# Shaping a nanobody against an SMI1/KNR4 family protein

The target is an SMI1/KNR4 family protein from Actinomycetes, possibly a single domain of it. The site spans helices, strands and loops, and mixes charged, polar and hydrophobic side chains.

Target sequence: MEEGARSGAEAARRLARTGRAEMLPGLSDAEFDRIEEEFGFAFSDDHRVFLAAGLPVGRPDPHGRPSPWPNWRGPDRDDLRWRLERPVDGVLFDVEHNSFWRREWGPRPAAPAEAVTAARAELATVPQMVPVYAHRYLPAGRGTHGHPVLSIQQTDVIYYGADLPDYVDREFNAAAAPRGWGEEDGEEAEATVPFWRDL

Starting nanobody (VHH, 118 residues): QVQLVESGGGLVQPGGSLRLSCAASGFTFSEYEMNWYRQVPGQGLEWVTSIFDGGFAFYADSVKGRFTVSRDNPKSTVSLQMNSLKPEDTGVYYCMAEFIGNPDVEHWGQGTQVTVSS

The two are predicted to dock like this:
């Protein structure tokens, strides 16, 4: 059994034990094929196994928030597309409104719209970030695993777990995760997340 | 102490506008995602809109195109401009702050009443 498959299965088992999510039957191979074709990415091996073991949906939030779980089986495909695009859209917002610019992109165009266009071209090749829960992401990539889970809000990127099982404990099982969020999760991660880790 | 104080609620006719404000103190405002919720009579809380610490905003479908959220980090305020108000927008509006570094840290205001009626 692949290490990514073991990790994804462990994360799903940990989540189910918390009772913090209602677990529907996991995604089938046919459902994965449809999602990956529809949105043009492939899940990492650990993320795929996590979703194949069970599809988490929200239990009622005491504050009435909409479910933070992406519904990969549901009819609202525009919501899924928006969640997939949000990390890049957040960077572009900072380019336009908050003076964000990378030295690697060369000189910044003076006009905000031209800066956004240039940044969008540069961002076309960054790793696709795939929503796990709310604003927490794993990178796409068939055959990959062991990346840290990242919270991404515009260009504010925070490590939320060294891997998927660690993330599940820290987000959903406070008794199992006594330390806070931070840079040490990136140091503990088996794999890195190019571009996003450097923001 | 941490405090969120909403203001700007009131009675307005359908089609009218209101601007809500939420003044924050006791925490580093620029490190928080700000949210608006509303308590509709006979229902639970309903999420209305969120705005990230850097200003990126998103909205519930029921208010898209009519409501605009904004924040002023130096003044530690978040505002909700509500246009084309409908009777179904009636409720108590709460602002809520969620710490970007630890989402378990949440602060809630006491709410401001919005009533849309002829």

All structures and binding effects described here are computed predictions, not measurements. Numbering is sequential along each chain and follows no antibody scheme. Each trial modifies the baseline, the best design so far, and every replacement is in the binder.

## Trial 1: Positions 52 and 101

Phe52→Leu/Gly101→Asp is predicted to be strongly unfavorable for binding. In the baseline, Phe52 of CDR2 rests against target Arg86, His135, Gln153 and Gln154, while Gly101 of CDR3 grazes target Ile158 and Tyr160. The variant cannot be placed reliably, so its contacts are unknown. Losing the broad ring or crowding the glycine position could be responsible. The starting design stays.

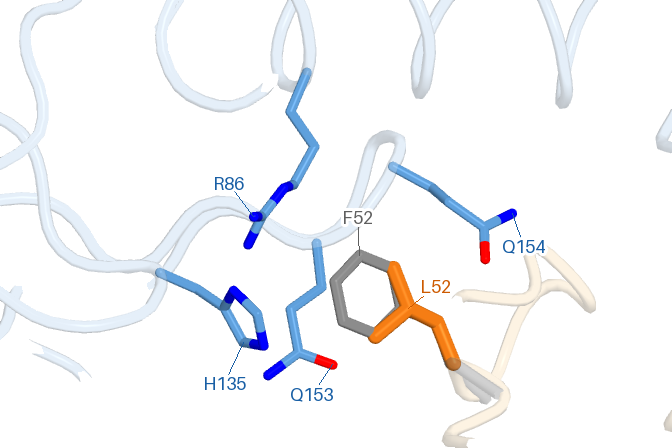
Phe52→Leu overlaid on the earlier pose near target Arg86, His135, Gln153 and Gln154, with the old side chain gray, the new one orange and target residues blue. Only one of the repeated predictions is pictured each time, with dashes for its possible hydrogen bonds; the text counts only contacts that most of the models share.

## Trial 2: Positions 53 and 54

Asp53→His/Gly54→Arg tightens the binder's predicted hold on the target. Asp53 in CDR2 sits near a like charge, target Asp156, whereas histidine hydrogen-bonds to that carboxylate and lies against it and target Gln153. Arg54 keeps the glycine's backbone hydrogen bonds to target Asn98 and Gln154 and adds a salt bridge to target Asp94. Both replacements appear to suit this acidic patch, although their contributions cannot be separated. Both enter the baseline.

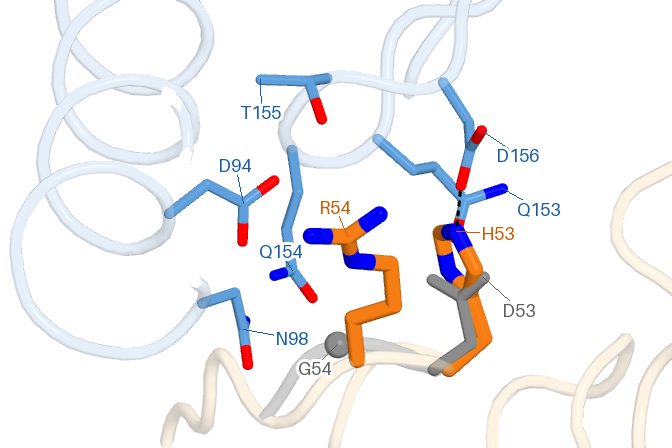
Asp53→His/Gly54→Arg with target Asp94, Asn98, Gln154 and Asp156.

## Trial 3: Positions 54, 56 and 102

For Arg54→Asn/Phe56→Glu/Asn102→Arg, the computed effect on binding is strongly negative, and the baseline stands. No dependable complex emerges. Asparagine cannot reproduce the salt bridge to target Asp94, and glutamate replaces a ring lying against target Asp89, Phe93 and Gln154, plausibly exchanging packing for repulsion. Asn102 in CDR3 has only a glancing contact with target Tyr160 to lose.

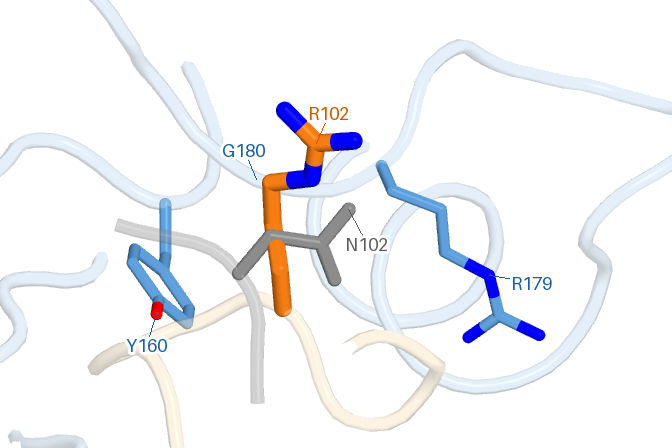
Asn102→Arg overlaid on the earlier pose, with target Tyr160, Arg179 and Gly180.

## Trial 4: Positions 58, 101 and 102

Modelling Phe58→Glu/Gly101→Ala/Asn102→Asp gives impaired binding. Glu58 in CDR2 retains the ring's contact with target Trp82 and gains a salt bridge to target Arg86, but loses target His135. Ala101 remains marginal, and Asp102 settles against target Trp181. The new contacts apparently fail to repay the cost, perhaps lost aromatic packing or loop flexibility. None of these replacements is kept.

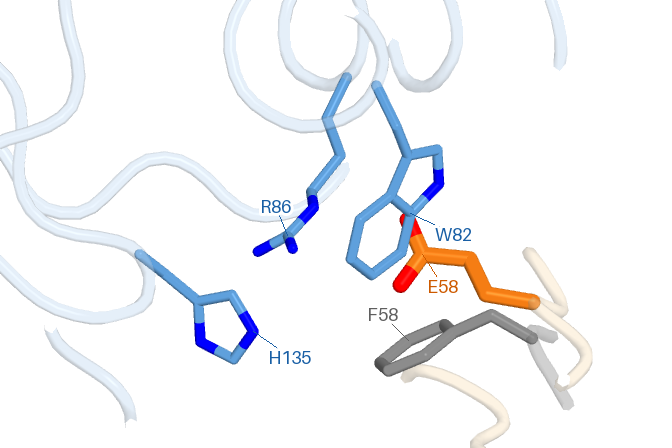
Phe58→Glu with target Trp82, Arg86 and His135.

## Trial 5: Positions 56, 58 and 100

Much weaker binding is computed for Phe56→Asn/Phe58→Arg/Ile100→Leu, which is set aside. Two CDR2 rings give way to polar side chains, and leucine reshapes a CDR3 residue that fits against target Gln153 and Ile158. The lost rings seem the likelier cause, but there is no trustworthy structure to confirm it.

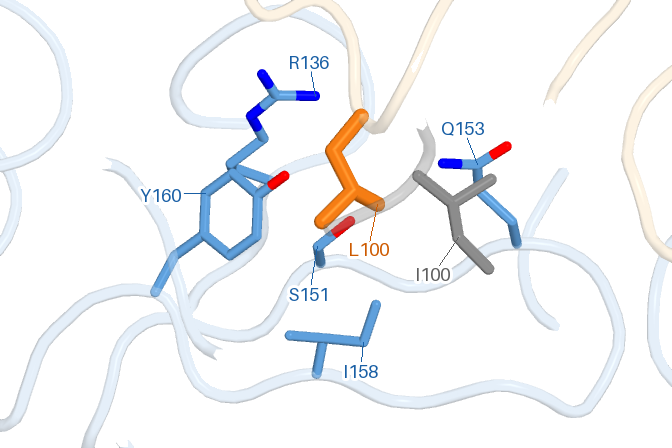
Ile100→Leu overlaid on the earlier pose, with target Gln153, Ile158 and Tyr160.

## Trial 6: Positions 52, 55 and 100

With Phe52→Leu/Gly55→Lys/Ile100→Gly, predicted binding falls far below the baseline, which is retained. The variant's placement is uncertain. Both Phe52 and Ile100 cover target Gln153, so shrinking them probably strips packing from that strand. Gly55 hydrogen-bonds through its backbone to target Gln154, in a stretch of CDR2 that may not accommodate lysine.

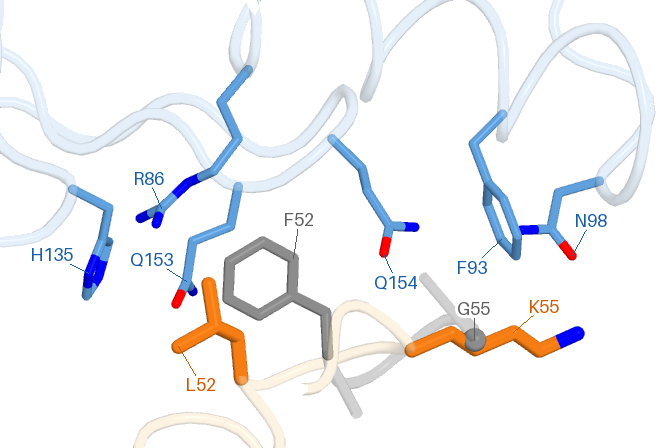
Phe52→Leu/Gly55→Lys with target Phe93, His135, Gln153 and Gln154.

## Trial 7: Positions 99, 100 and 102

Phe99→Lys/Ile100→Arg/Asn102→Met is predicted to be highly favorable for binding. Arg100 gives up the isoleucine's backbone hydrogen bond to target Tyr160 but preserves packing against target Gln153 and Ile158. It adds a salt bridge to target Asp156 and hydrogen bonds to target Ser151 and to the backbone of both residues. Arginine suits such a spot because its long stem can pack while its charged tip donates hydrogen bonds.

Elsewhere, binder Glu33 and Asn35 gain hydrogen bonds to target Gln153 and Arg65, respectively, while some packing is lost, including that of binder Pro103 on target Tyr160. Lys99 and Met102 make no lasting contact, so Arg100 is the probable contributor, though it is not tested alone. All three enter the baseline.

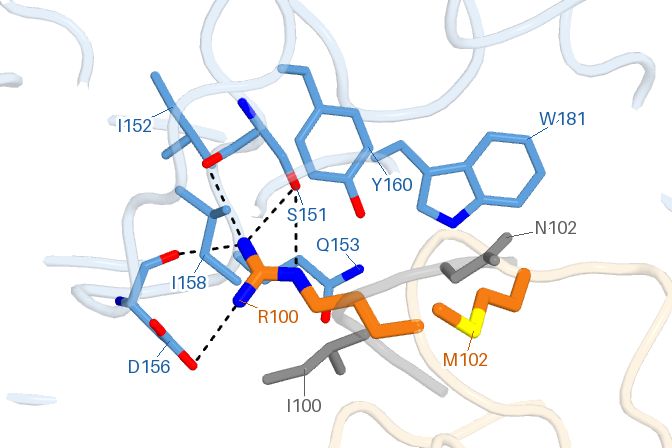
Ile100→Arg/Asn102→Met with target Ser151, Gln153, Asp156, Ile158 and Tyr160.

## Trial 8: Positions 35, 50 and 98

Asn35→Ser/Ser50→Lys/Glu98→Leu leaves the modelled hold much looser. Target Arg65 loses its hydrogen bond from Asn35 in CDR1 and its salt bridge from Glu98 in CDR3, and neither new residue engages the target. Lys50 hydrogen-bonds to target His135, but puts a positive charge at a position bordering target Arg65. That arginine seems to need polar and acidic partners. The baseline is unchanged.

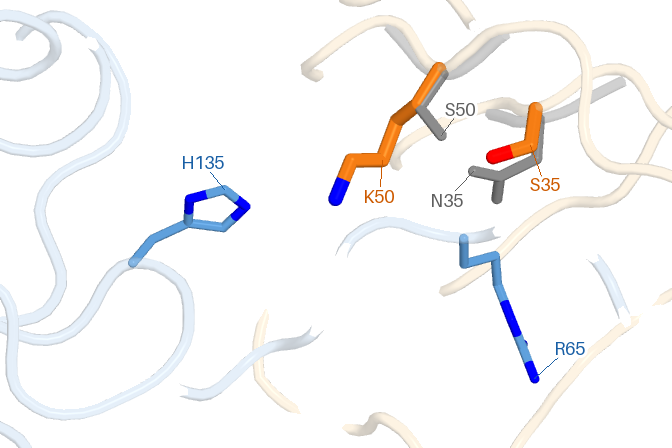
Asn35→Ser/Ser50→Lys with target Arg65 and His135.

## Trial 9: Positions 52, 101 and 102

For Phe52→Met/Gly101→Ser/Met102→Asp, the computed effect on binding is negative, and the variant is dropped. Met52 still meets target Gln153 and Gln154 but loses target His135. In this baseline, the backbone of Gly101 hydrogen-bonds to target Tyr160 and Trp181, which serine merely brushes. Either loss could matter, while position 102 stays clear of the target.

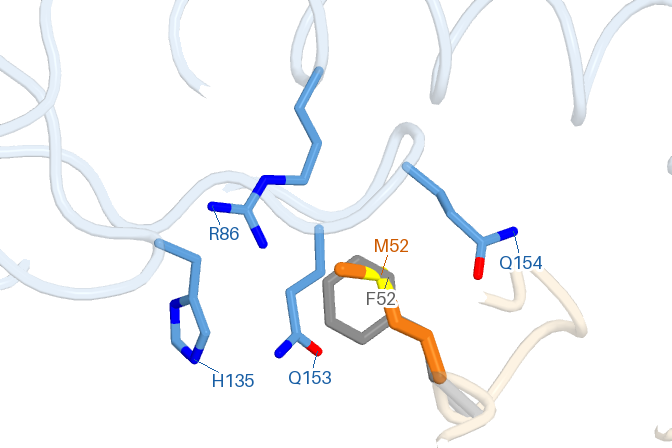
Phe52→Met with target Arg86, His135, Gln153 and Gln154.

## Trial 10: Positions 53, 54 and 102

Modelling His53→Asp/Arg54→Gly/Met102→Asp gives severely impaired binding. Asp53 again confronts target Asp156 with a like charge. Gly54 keeps the backbone hydrogen bonds but forfeits the salt bridge to target Asp94 and a hydrogen bond to target Thr155. Since Asp102 has no persistent contact, the result supports the reading of trial 2, and the baseline stands.

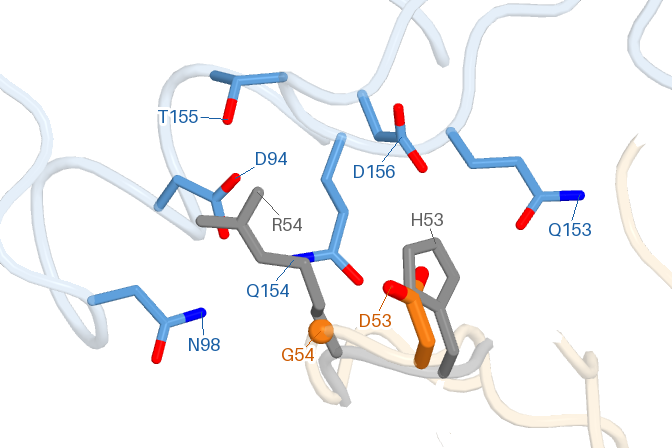
His53→Asp/Arg54→Gly with target Asp94, Thr155 and Asp156.

## Trial 11: Positions 54, 58 and 102

Far weaker binding is computed for Arg54→Glu/Phe58→Tyr/Met102→Asp. The binder adopts a different orientation: Glu54 pairs with target Arg136 and His135, Tyr58 moves from target Arg86 and His135 to target Arg65 and Pro66, and Asp102 skims target Arg20. Charge reversal beside target Asp94 may disfavor the original arrangement. The variant is discarded.

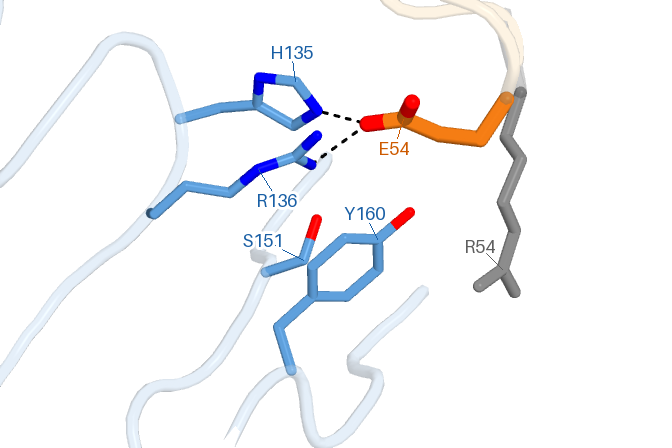
Arg54→Glu with the old binder overlaid on the new pose, near target His135 and Arg136.

## Trial 12: Positions 54, 56 and 57

With Arg54→Ser/Phe56→Tyr/Ala57→Asn, predicted binding drops steeply, and the baseline remains. No reliable arrangement is found. Serine cannot form the salt bridge to target Asp94, and the tyrosine hydroxyl may fit poorly where Phe56 meets target Asp89, Gly90 and Phe93. Ala57 has no regular partner, so contacts say little about its replacement.

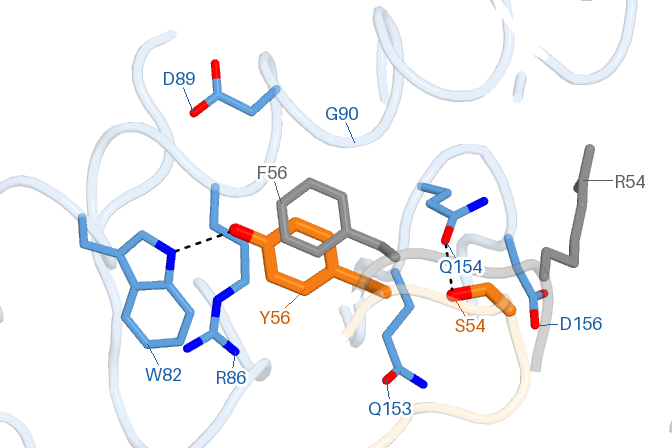
Arg54→Ser/Phe56→Tyr with target Arg86, Asp89, Gly90 and Gln154.

## Trial 13: Positions 33 and 55

Glu33→Leu/Gly55→Ser is predicted to be very unfavorable for binding and is not retained. Leucine removes the CDR1 hydrogen bond to target Gln153. Ser55 keeps the backbone bond to target Gln154 and adds contact with target Phe93. Meanwhile, target Arg65 trades hydrogen bonds with binder Asn35 and Tyr37 for packing and a salt bridge with binder Glu106. The cost may therefore extend beyond the replaced residues.

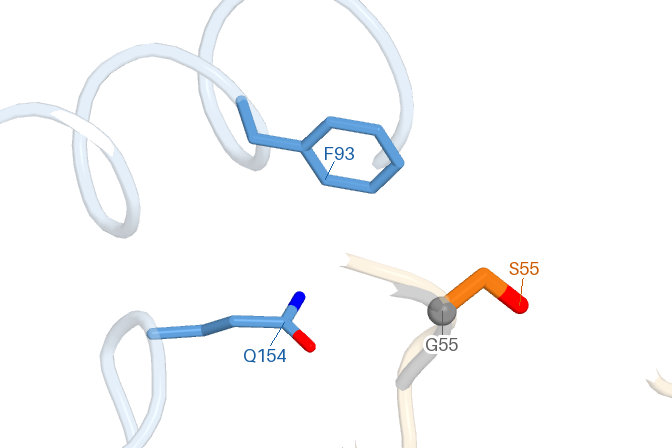
Gly55→Ser with target Phe93 and Gln154.

## Trial 14: Positions 54, 58 and 100

Arg54→Gly/Phe58→Glu/Arg100→Ile greatly loosens the predicted hold. The salt bridges to target Asp94 and Asp156 disappear, and Ile100 only grazes target Gln153, Ile158 and Tyr160. Glu58 pairs with target Arg86, as in trial 4, again apparently without compensating for the losses. The baseline keeps its arginines and Phe58.

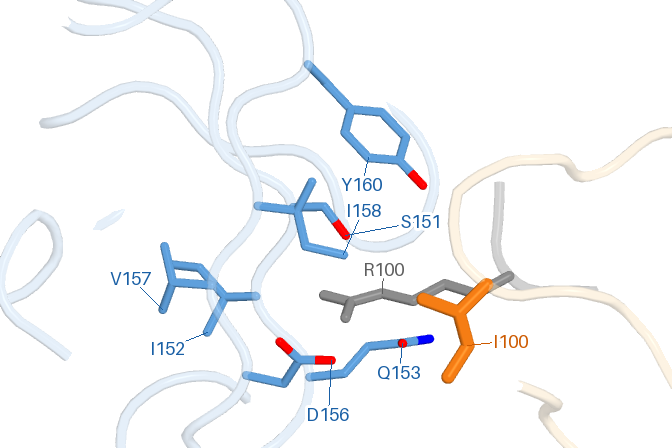
Arg100→Ile with target Ser151, Gln153, Asp156 and Ile158.

## Trial 15: Positions 52 and 103

For Phe52→Thr/Pro103→Tyr, the computed effect on binding is sharply negative. Thr52 hydrogen-bonds to target Gln154 in place of the ring's broad packing, and Tyr103 in CDR3 newly reaches target Trp181. Hydrogen bonds vanish from binder Tyr37 to target Arg65, from binder Leu45 to target His63, and from binder Arg54 to target Gln154. These scattered losses suggest poorer seating overall. Neither replacement is kept.

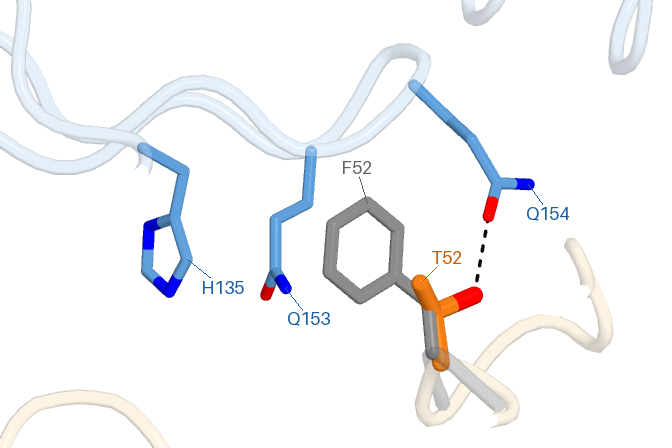
Phe52→Thr with target His135, Gln153 and Gln154.

## Trial 16: Positions 54 and 55

Modelling Arg54→Glu/Gly55→Tyr gives greatly impaired binding. Both new side chains lie against target Phe93, and the backbone bonds to target Gln154 survive. Glu54 hydrogen-bonds to target Asn98, but places a negative charge beside target Asp94, the arginine's former partner. Repulsion is a plausible cause, as is bulk at position 55, and binder Phe52 also loses its packing against target Gln153 and Gln154. The baseline stands.

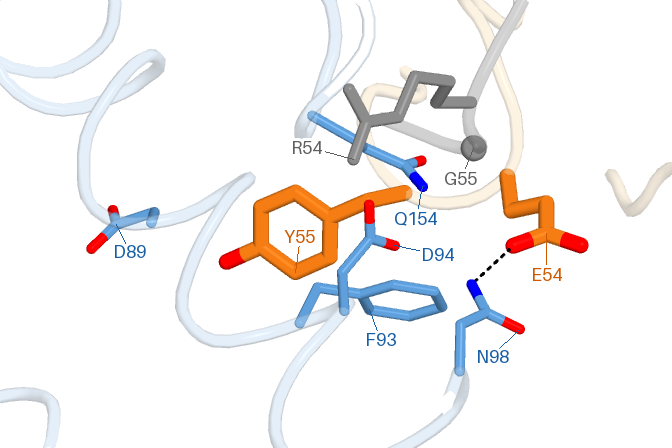
Arg54→Glu/Gly55→Tyr with the old binder overlaid on the new pose, near target Phe93, Asp94, Asn98 and Gln154.

## What the target wants from a binder

The best design comes from trial 7. It carries Asp53→His/Gly54→Arg/Phe99→Lys/Ile100→Arg/Asn102→Met, has a confidently modelled interface, and is predicted to bind far better than the start.

Final sequence: QVQLVESGGGLVQPGGSLRLSCAASGFTFSEYEMNWYRQVPGQGLEWVTSIFHRGFAFYADSVKGRFTVSRDNPKSTVSLQMNSLKPEDTGVYYCMAEKRGMPDVEHWGQGTQVTVSS

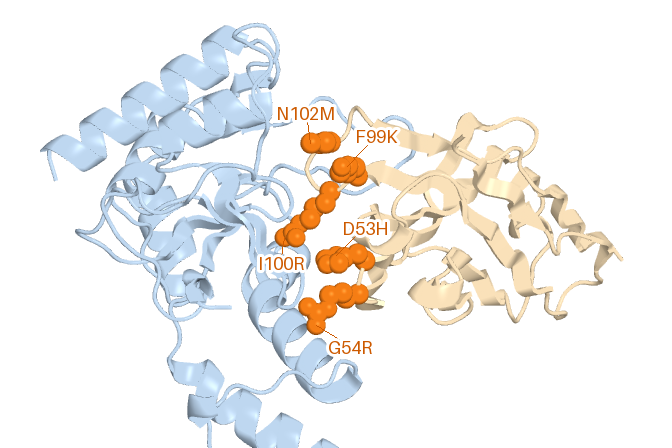
The final complex, with the target pale blue, the binder pale orange and side chains that differ from the start as orange spheres.

Because replacements always come in groups, preferences at single positions are inferences. The predictions favor positive charges and hydrogen-bond donors facing the target's acidic patch: Arg54 for target Asp94, and His53 and Arg100 for target Asp156. They favor phenylalanine at binder positions 52, 56 and 58, covering target His135, Gln153, Gln154 and the helix from Arg86 to Phe93, and glycine at 55 and 101, where the backbone does the bonding.

Polar partners complete the interface. Binder Glu33 meets target Gln153, and binder Asn35, Tyr37 and Glu98 hold target Arg65, while framework Leu45 and Trp47 lie along the same target loop. Binder positions 99 and 102 have no clear contact role.

The predictions argue against acidic residues at binder positions 53 and 54, replacing the CDR2 rings, enlarging the two glycines, and depriving target Arg65 of its partners. In these trials, new contacts do not make up for losing such features.